The target is a LytTR family transcriptional regulator from Spirosoma, possibly a single domain of it: MQARPGAGVRHQIEPDSVIAVTADGNYSYIHLINGERLYVSRTLSWFTQRWPELLRIHKHALINPGFINQYQLKMGKRPIGHVVMKTNLRLEVSRRRIREVETFLGQQS

The starting binder is a nanobody of 115 residues: QLQLVESGGGLVQAGGSMRLSCAASRNIVNYFMGWHRQAPGKQRELVAKILRGFIFYADSVKGRFTISRDNTKNTVYLQMNSLKVEDTAVYYCAARLGVRTPVYWGQGTQVTVSS

Co-folded model of the target and the binder:
């Protein structure tokens, strides 16, 4: 059941305008390149199937790598990382995903 | 299926320049496009890659090579300046949509840098 209005699939948002999708329980925020944020009744898992170009960096976050402003990944015993999107949205990279993210953004494609 | 065709390789003297092209069979706007190279007896290594405004260069080519693309031609370029003998390799174009999708490879183009 949708408790709030949203722009999900009914507004046919294309990933070219999406910088990130962040989880909020059973809902998600779609962060747009123009700085707006849409609230939709879909989970991140739904978006990973619909938009395979989005990169999952955390259990609560997907990003569009084409809109990365900068990122920092520290590998080792206690890996830690983050990305900053072109709208200055800062998101953490989870320890579970940091190797996959480093491989995709870094020297291996 | 995405098909990639490299061109522009050949023989060049050290210190010279060369531009490689990679033509794609369809729209590449959302693909992570890249150049890899493989020298004789060595493993294939990433040279550069580009997705929209995100660009990565291997340390060995920074400041000498520039990756770019022309979306209207579905083509990715590698401008190689200040070439060194160690840049001699077969250069391959690669394309990938996402982490869990296939990587598409071109046939490769030979670049030979003579001293």
């Amino acid at each position: 059941m949708q408790a709030r209005p949203g722009a999900g699939v009914r507004h046919q948002i294309e990933p070219d305008s999406v910088i990130a999708v962040t989880a909020d329980g059973n809902y998600s925020y779609i962060h747009l390149i123009n700085g707006e944020r849409l609230y939709v009744s879909r989970t991140l898992s739904w978006f990973t199937q619909r938009w395979p170009e989005l990169l999952r960096i955390h259990k609560h976050a997907l990003i569009n790598p084409g809109f990365i402003n900068q990122y920092q990944l520290k590998m080792g015993k206690r890996p830690i990382g983050h990305v900053v999107m072109k709208t200055n949205l800062r998101l953490e990279v989870s320890r579970r995903r940091i190797r996959e993210v480093e491989t995709f953004l870094g020297q291996q494609s | 299926q995405l098909q990639l065709v490299e061109s522009g390789g050949g023989l060049v003297q050290a210190g010279g320049s060369m531009r490689l092209s990679c033509a794609a069979s369809r729209n590449i706007v959302n693909y992570f496009m890249g150049w890899h190279r493989q020298a004789p007896g060595k493993q294939r290594e990433l040279v550069a890659k580009i997705l929209r405004g995100f660009i990565f260069y291997a340390d060995s080519v920074k400041g000498r090579f520039t990756i770019s693309r022309d979306n209207t031609k579905n083509t990715v370029y590698l401008q190689m300046n200040s070439l060194k003998v160690e840049d001699t390799a077969v250069y391959y174009c690669a394309a990938r949509l996402g982490v869990r999708t296939p990587v598409y490879w071109g046939q490769g183009t030979q670049v030979t840098v003579s001293s």

The site on the target includes the acidic Asp16 and Glu53, a loop from Pro65 to Ile68, the strand residue Tyr71, and the helical Phe104 and Leu105, which lead into a tail ending at Ser109. Residues are numbered sequentially along each chain, not by an antibody scheme. All structures and binding outcomes here are computed, with no measurements behind them. Each mutant is made from the running best, initially the starting binder.

## Phenylalanine 54 to valine

Grafting phenylalanine 54 to valine onto the running best is predicted to loosen its grip greatly. In CDR2, Phe54 rests against the target's Ile68, Tyr71 and Leu105. The mutant cannot be placed reliably, perhaps because valine is too small to cover this hydrophobic patch.

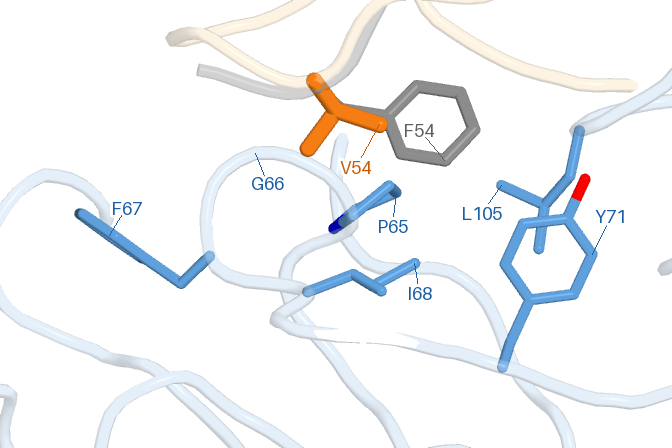
Phenylalanine 54 (gray) to valine (orange), laid onto the earlier pose, with target residues including Ile68, Tyr71 and Leu105 in blue. These views use one predicted model apiece and draw its polar contacts as dashes; the text counts only contacts that most of the models share.

## Valine 103 to glutamine

In this binder, valine 103 to glutamine reduces predicted binding. Val103 in CDR3 only grazes the target's Ser109, whereas glutamine forms a hydrogen bond with it. The contacts do not explain the decline, and valine stays.

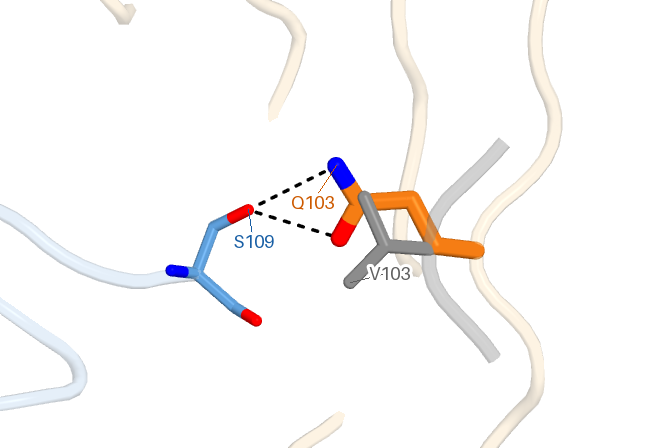
Valine 103 to glutamine, beside target Ser109.

## Glycine 53 to proline

When introduced into this binder, glycine 53 to proline severely impairs modelled binding. Gly53 in CDR2 has little contact with the target, just brushing Gly66, yet the mutant has no dependable pose. Proline restricts the backbone and may distort the loop carrying the binder's Arg52 and Phe54.

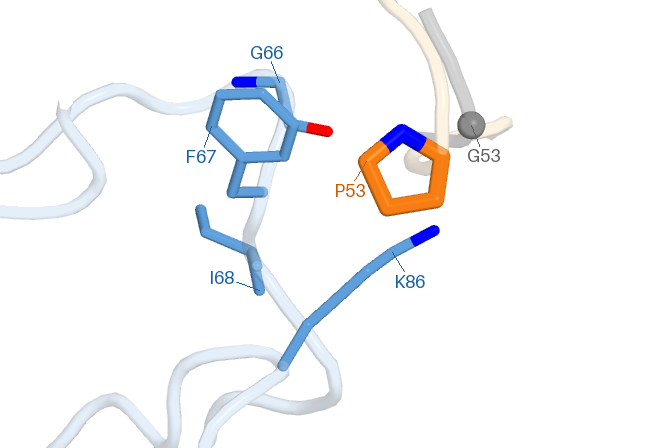
Glycine 53 to proline, laid onto the earlier pose near target Gly66, Phe67 and Ile68.

## Phenylalanine 56 to serine

With phenylalanine 56 changed to serine, binding is expected to fall far below the running best. The CDR2 ring lies against Gly106 and Gln107 in the target's tail, and without it the binder's placement is uncertain. A small polar side chain probably cannot replace that broad surface.

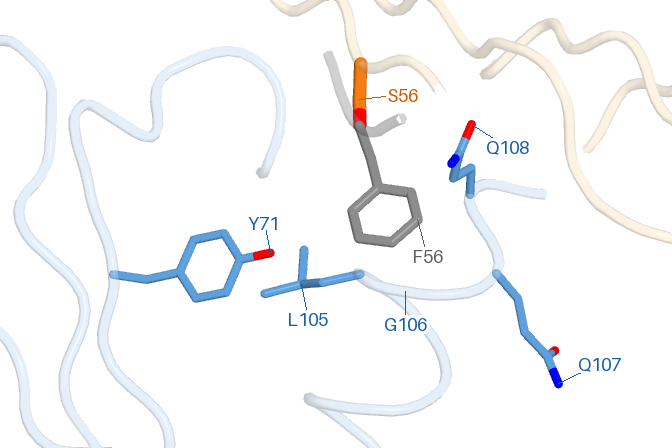
Phenylalanine 56 to serine, with target Tyr71 and Leu105 through Gln108.

## Phenylalanine 54 to isoleucine

Bringing phenylalanine 54 to isoleucine into the running best loosens its predicted grip. Isoleucine still meets the target's Ile68 but misses Tyr71 and Leu105. The binder's Lys49 and Arg52 also lose their packing against target Leu105 and Asp16, respectively. Together with the valine mutant, this suggests that the patch needs the ring's reach as well as its hydrophobicity.

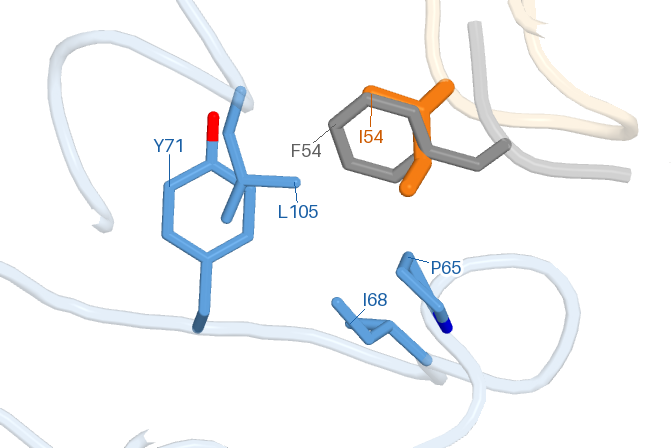
Phenylalanine 54 to isoleucine, among target Pro65, Ile68, Tyr71 and Leu105.

## Glycine 98 to leucine

In this binder, glycine 98 to leucine sharply reduces computed binding. Gly98 in CDR3 skims the target's Pro52 and Phe104, while the mutant yields no trustworthy complex. There may be no room for a bulky side chain here.

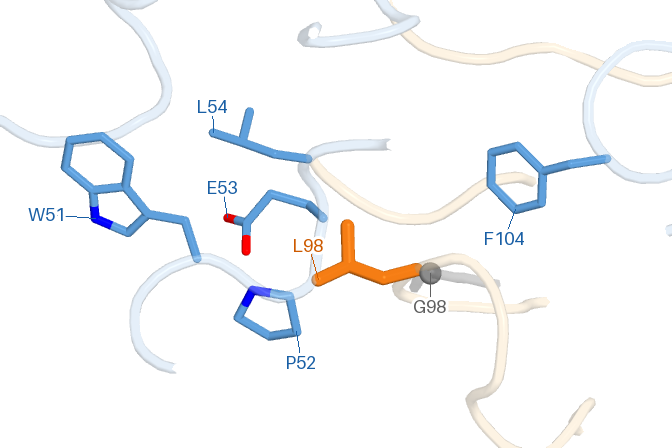
Glycine 98 to leucine, laid onto the earlier pose near target Pro52, Glu53 and Phe104.

## Phenylalanine 56 to tyrosine

When introduced into this binder, phenylalanine 56 to tyrosine has essentially no effect on predicted binding. Tyrosine keeps the packing against target Gly106, though not Gln107. Set beside serine, it suggests that an aromatic ring is what matters. The running best keeps phenylalanine.

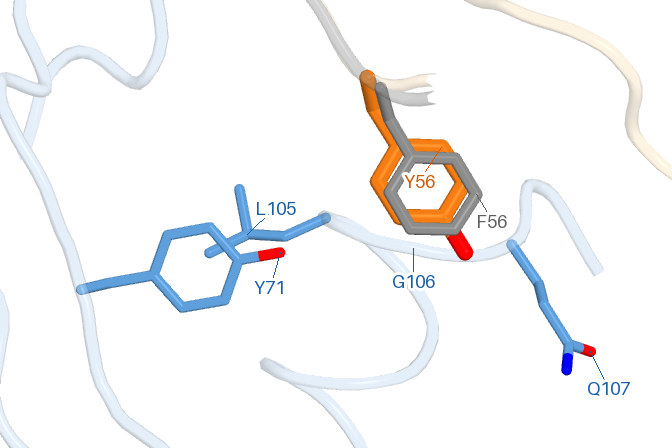
Phenylalanine 56 to tyrosine, beside target Gly106 and Gln107.

## Asparagine 30 to aspartate

Once asparagine 30 is changed to aspartate, binding is expected to decrease. Asn30 in CDR1 forms a hydrogen bond with target Asp16, whereas aspartate puts a negative charge near target Glu53, which probably repels it. The binder also loses Arg52's salt bridge to Asp16 and Lys49's hydrogen bond to the target backbone at Gln108.

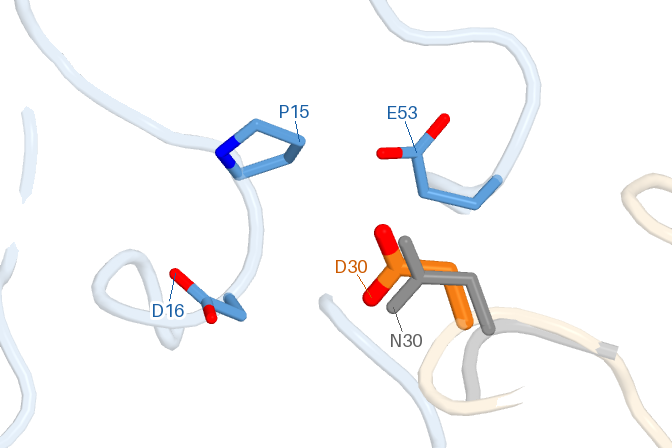
Asparagine 30 to aspartate, with target Pro15, Asp16 and Glu53.

## Valine 99 to proline

Grafting valine 99 to proline onto the running best improves its predicted grip. Val99 in CDR3 contacts the target's Glu100 and Phe104. Proline keeps Phe104 and trades Glu100 for target Leu54 and Leu55, although the binder's Lys49 stops packing against target Leu105. The nonpolar ring probably suits these leucines and may also steady the loop. This mutant becomes the running best.

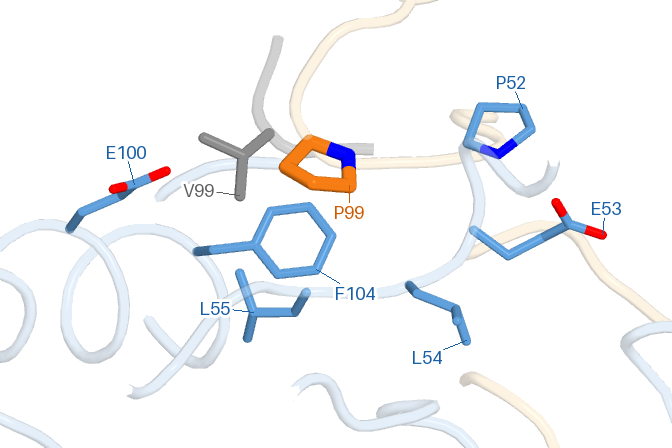
Valine 99 to proline, among target Leu54, Leu55, Glu100 and Phe104.

## Glycine 98 to threonine

In this binder, glycine 98 to threonine greatly reduces modelled binding. Gly98 now lightly touches the target's Pro52, Glu53 and Phe104, and threonine leaves the pose unresolved. As with leucine, the likely cause is crowding or a backbone shape that needs glycine.

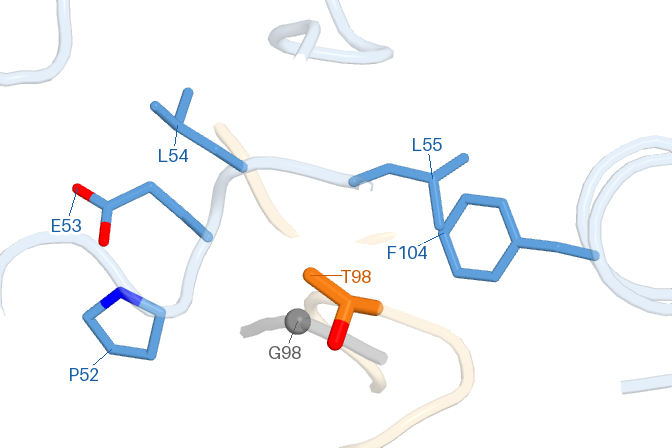
Glycine 98 to threonine, near target Pro52 through Leu55 and Phe104.

## Arginine 100 to lysine

When introduced into this binder, arginine 100 to lysine is predicted to impair binding severely. Arg100 in CDR3 lies against target Thr48 and donates a hydrogen bond to its backbone. Lysine keeps the charge but gives no reliable pose, suggesting that arginine's longer reach or flat guanidinium group matters.

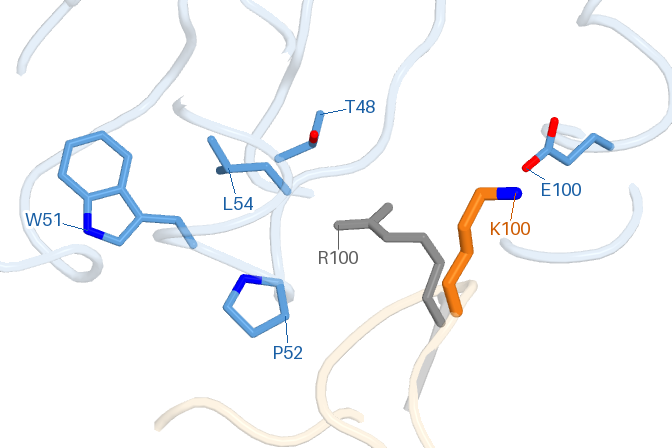
Arginine 100 to lysine, with target Thr48, Trp51 and Pro52.

## Arginine 96 to glutamine

With arginine 96 changed to glutamine, binding is expected to increase. In the running best, Arg96 of CDR3 only brushes the target's Phe104 and Gln108, and glutamine brushes Phe104 alone. The binder's His36 loses its packing against target Ser109, and its Lys49 loses both packing and a backbone hydrogen bond at target Gly106. These losses do not account for the gain. Gln96 is carried forward with Pro99.

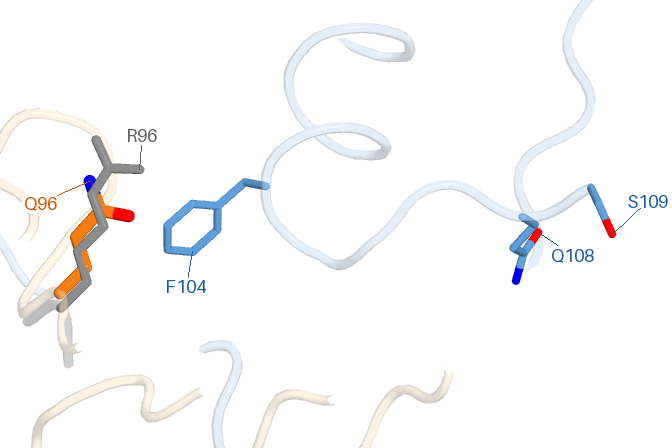
Arginine 96 to glutamine, near target Phe104, Gln108 and Ser109.

## Leucine 97 to tyrosine

Adding leucine 97 to tyrosine to the running best greatly loosens its computed grip. Leu97 in CDR3 sits against target Glu53, and the mutant has no convincing bound arrangement. The larger, stiffer ring may not fit against this target loop.

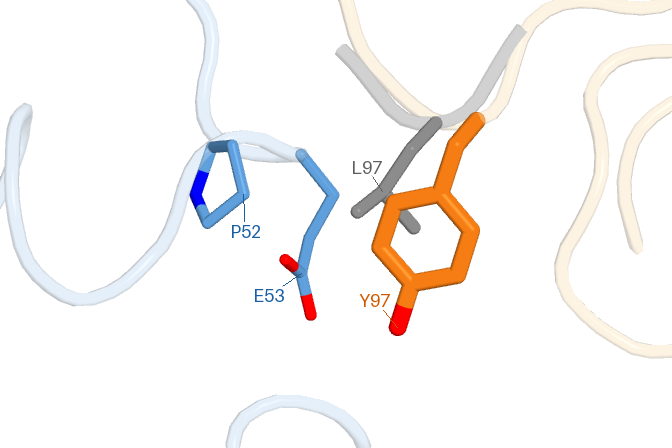
Leucine 97 to tyrosine, beside target Pro52 and Glu53.

## Asparagine 30 to arginine

In this binder, asparagine 30 to arginine boosts predicted binding. By now Asn30 makes only glancing contact with the target's Asp16 and Glu53, whereas arginine forms a salt bridge with Glu53. Since aspartate has the opposite effect, charge complementarity is the likely explanation. Arg30 joins the running best.

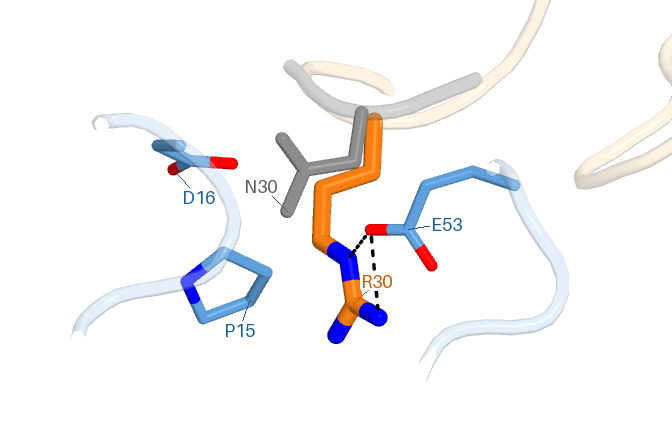
Asparagine 30 to arginine, with target Pro15, Asp16 and Glu53.

## Arginine 52 to serine

When introduced into this binder, arginine 52 to serine strongly impairs modelled binding. Arg52 in CDR2 packs against the target's Asp16, Gly66 and Phe67, while serine merely grazes Pro65, Gly66, Ile68 and Lys86.

Other contacts shift too. The binder's Phe54 trades target Leu105 for Asn69 and Gln70, its Lys49 replaces Leu46 against target Gly106, and its Leu97 loses target Pro52. The long arginine may therefore help seat the whole binder.

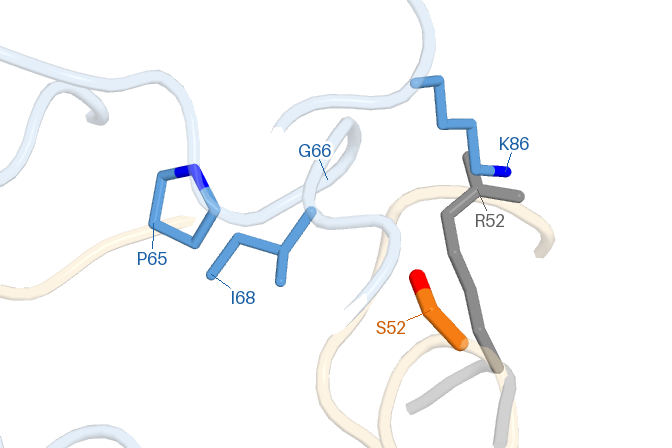
Arginine 52 to serine, with the old binder laid onto the new pose near target Pro65, Gly66, Ile68 and Lys86.

## Proline 99 to arginine

Once proline 99 is changed to arginine, binding is expected to drop steeply. Pro99 nestles against target Leu55 and Phe104, and the mutant cannot be positioned with confidence. A long, charged side chain probably suits this hydrophobic spot much less than proline or valine.

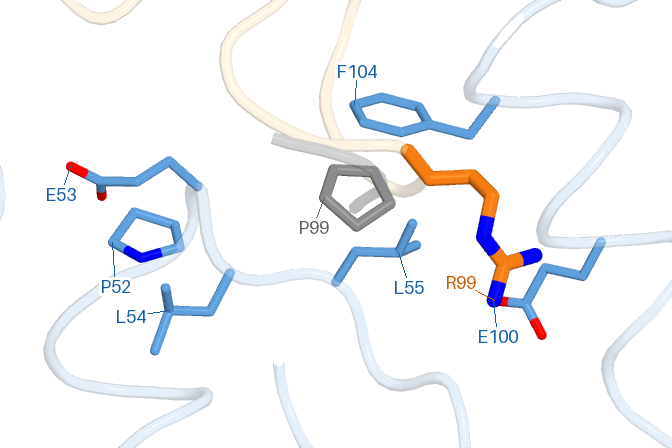
Proline 99 to arginine, laid onto the earlier pose near target Leu54, Leu55 and Phe104.

## What this target wants

The best design overall combines valine 99 to proline, arginine 96 to glutamine and asparagine 30 to arginine, and is predicted to bind far better than the start, with a confidently modelled interface.

Its sequence is: QLQLVESGGGLVQAGGSMRLSCAASRNIVRYFMGWHRQAPGKQRELVAKILRGFIFYADSVKGRFTISRDNTKNTVYLQMNSLKVEDTAVYYCAAQLGPRTPVYWGQGTQVTVSS

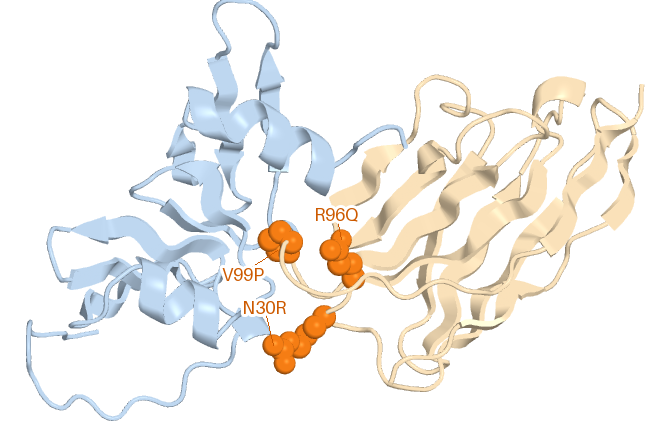
The final complex, with the target pale blue, the binder pale orange and the side chains that differ from the start as orange spheres.

In the binder's CDR2, the predictions favor aromatic rings: phenylalanine at 54 for the target's Ile68, Tyr71 and Leu105, and phenylalanine or tyrosine at 56 for its Gly106. In CDR3 they favor a compact, nonpolar proline at 99 against target Leu55 and Phe104, leucine at 97 and, for unclear reasons, glutamine at 96. Arginine is preferred at binder positions 30, 52 and 100, facing the target's Glu53, Gly66 loop and Thr48, respectively. The binder's Phe32, Leu46, Lys49 and Leu51 complete the interface but are untested.

The predictions argue against replacing the binder's glycines at 53 and 98, shrinking its side chains at 52, 54 or 56, or placing a negative charge at 30. They also disfavor tyrosine at 97, arginine at 99, glutamine at 103 and even the seemingly conservative lysine at 100.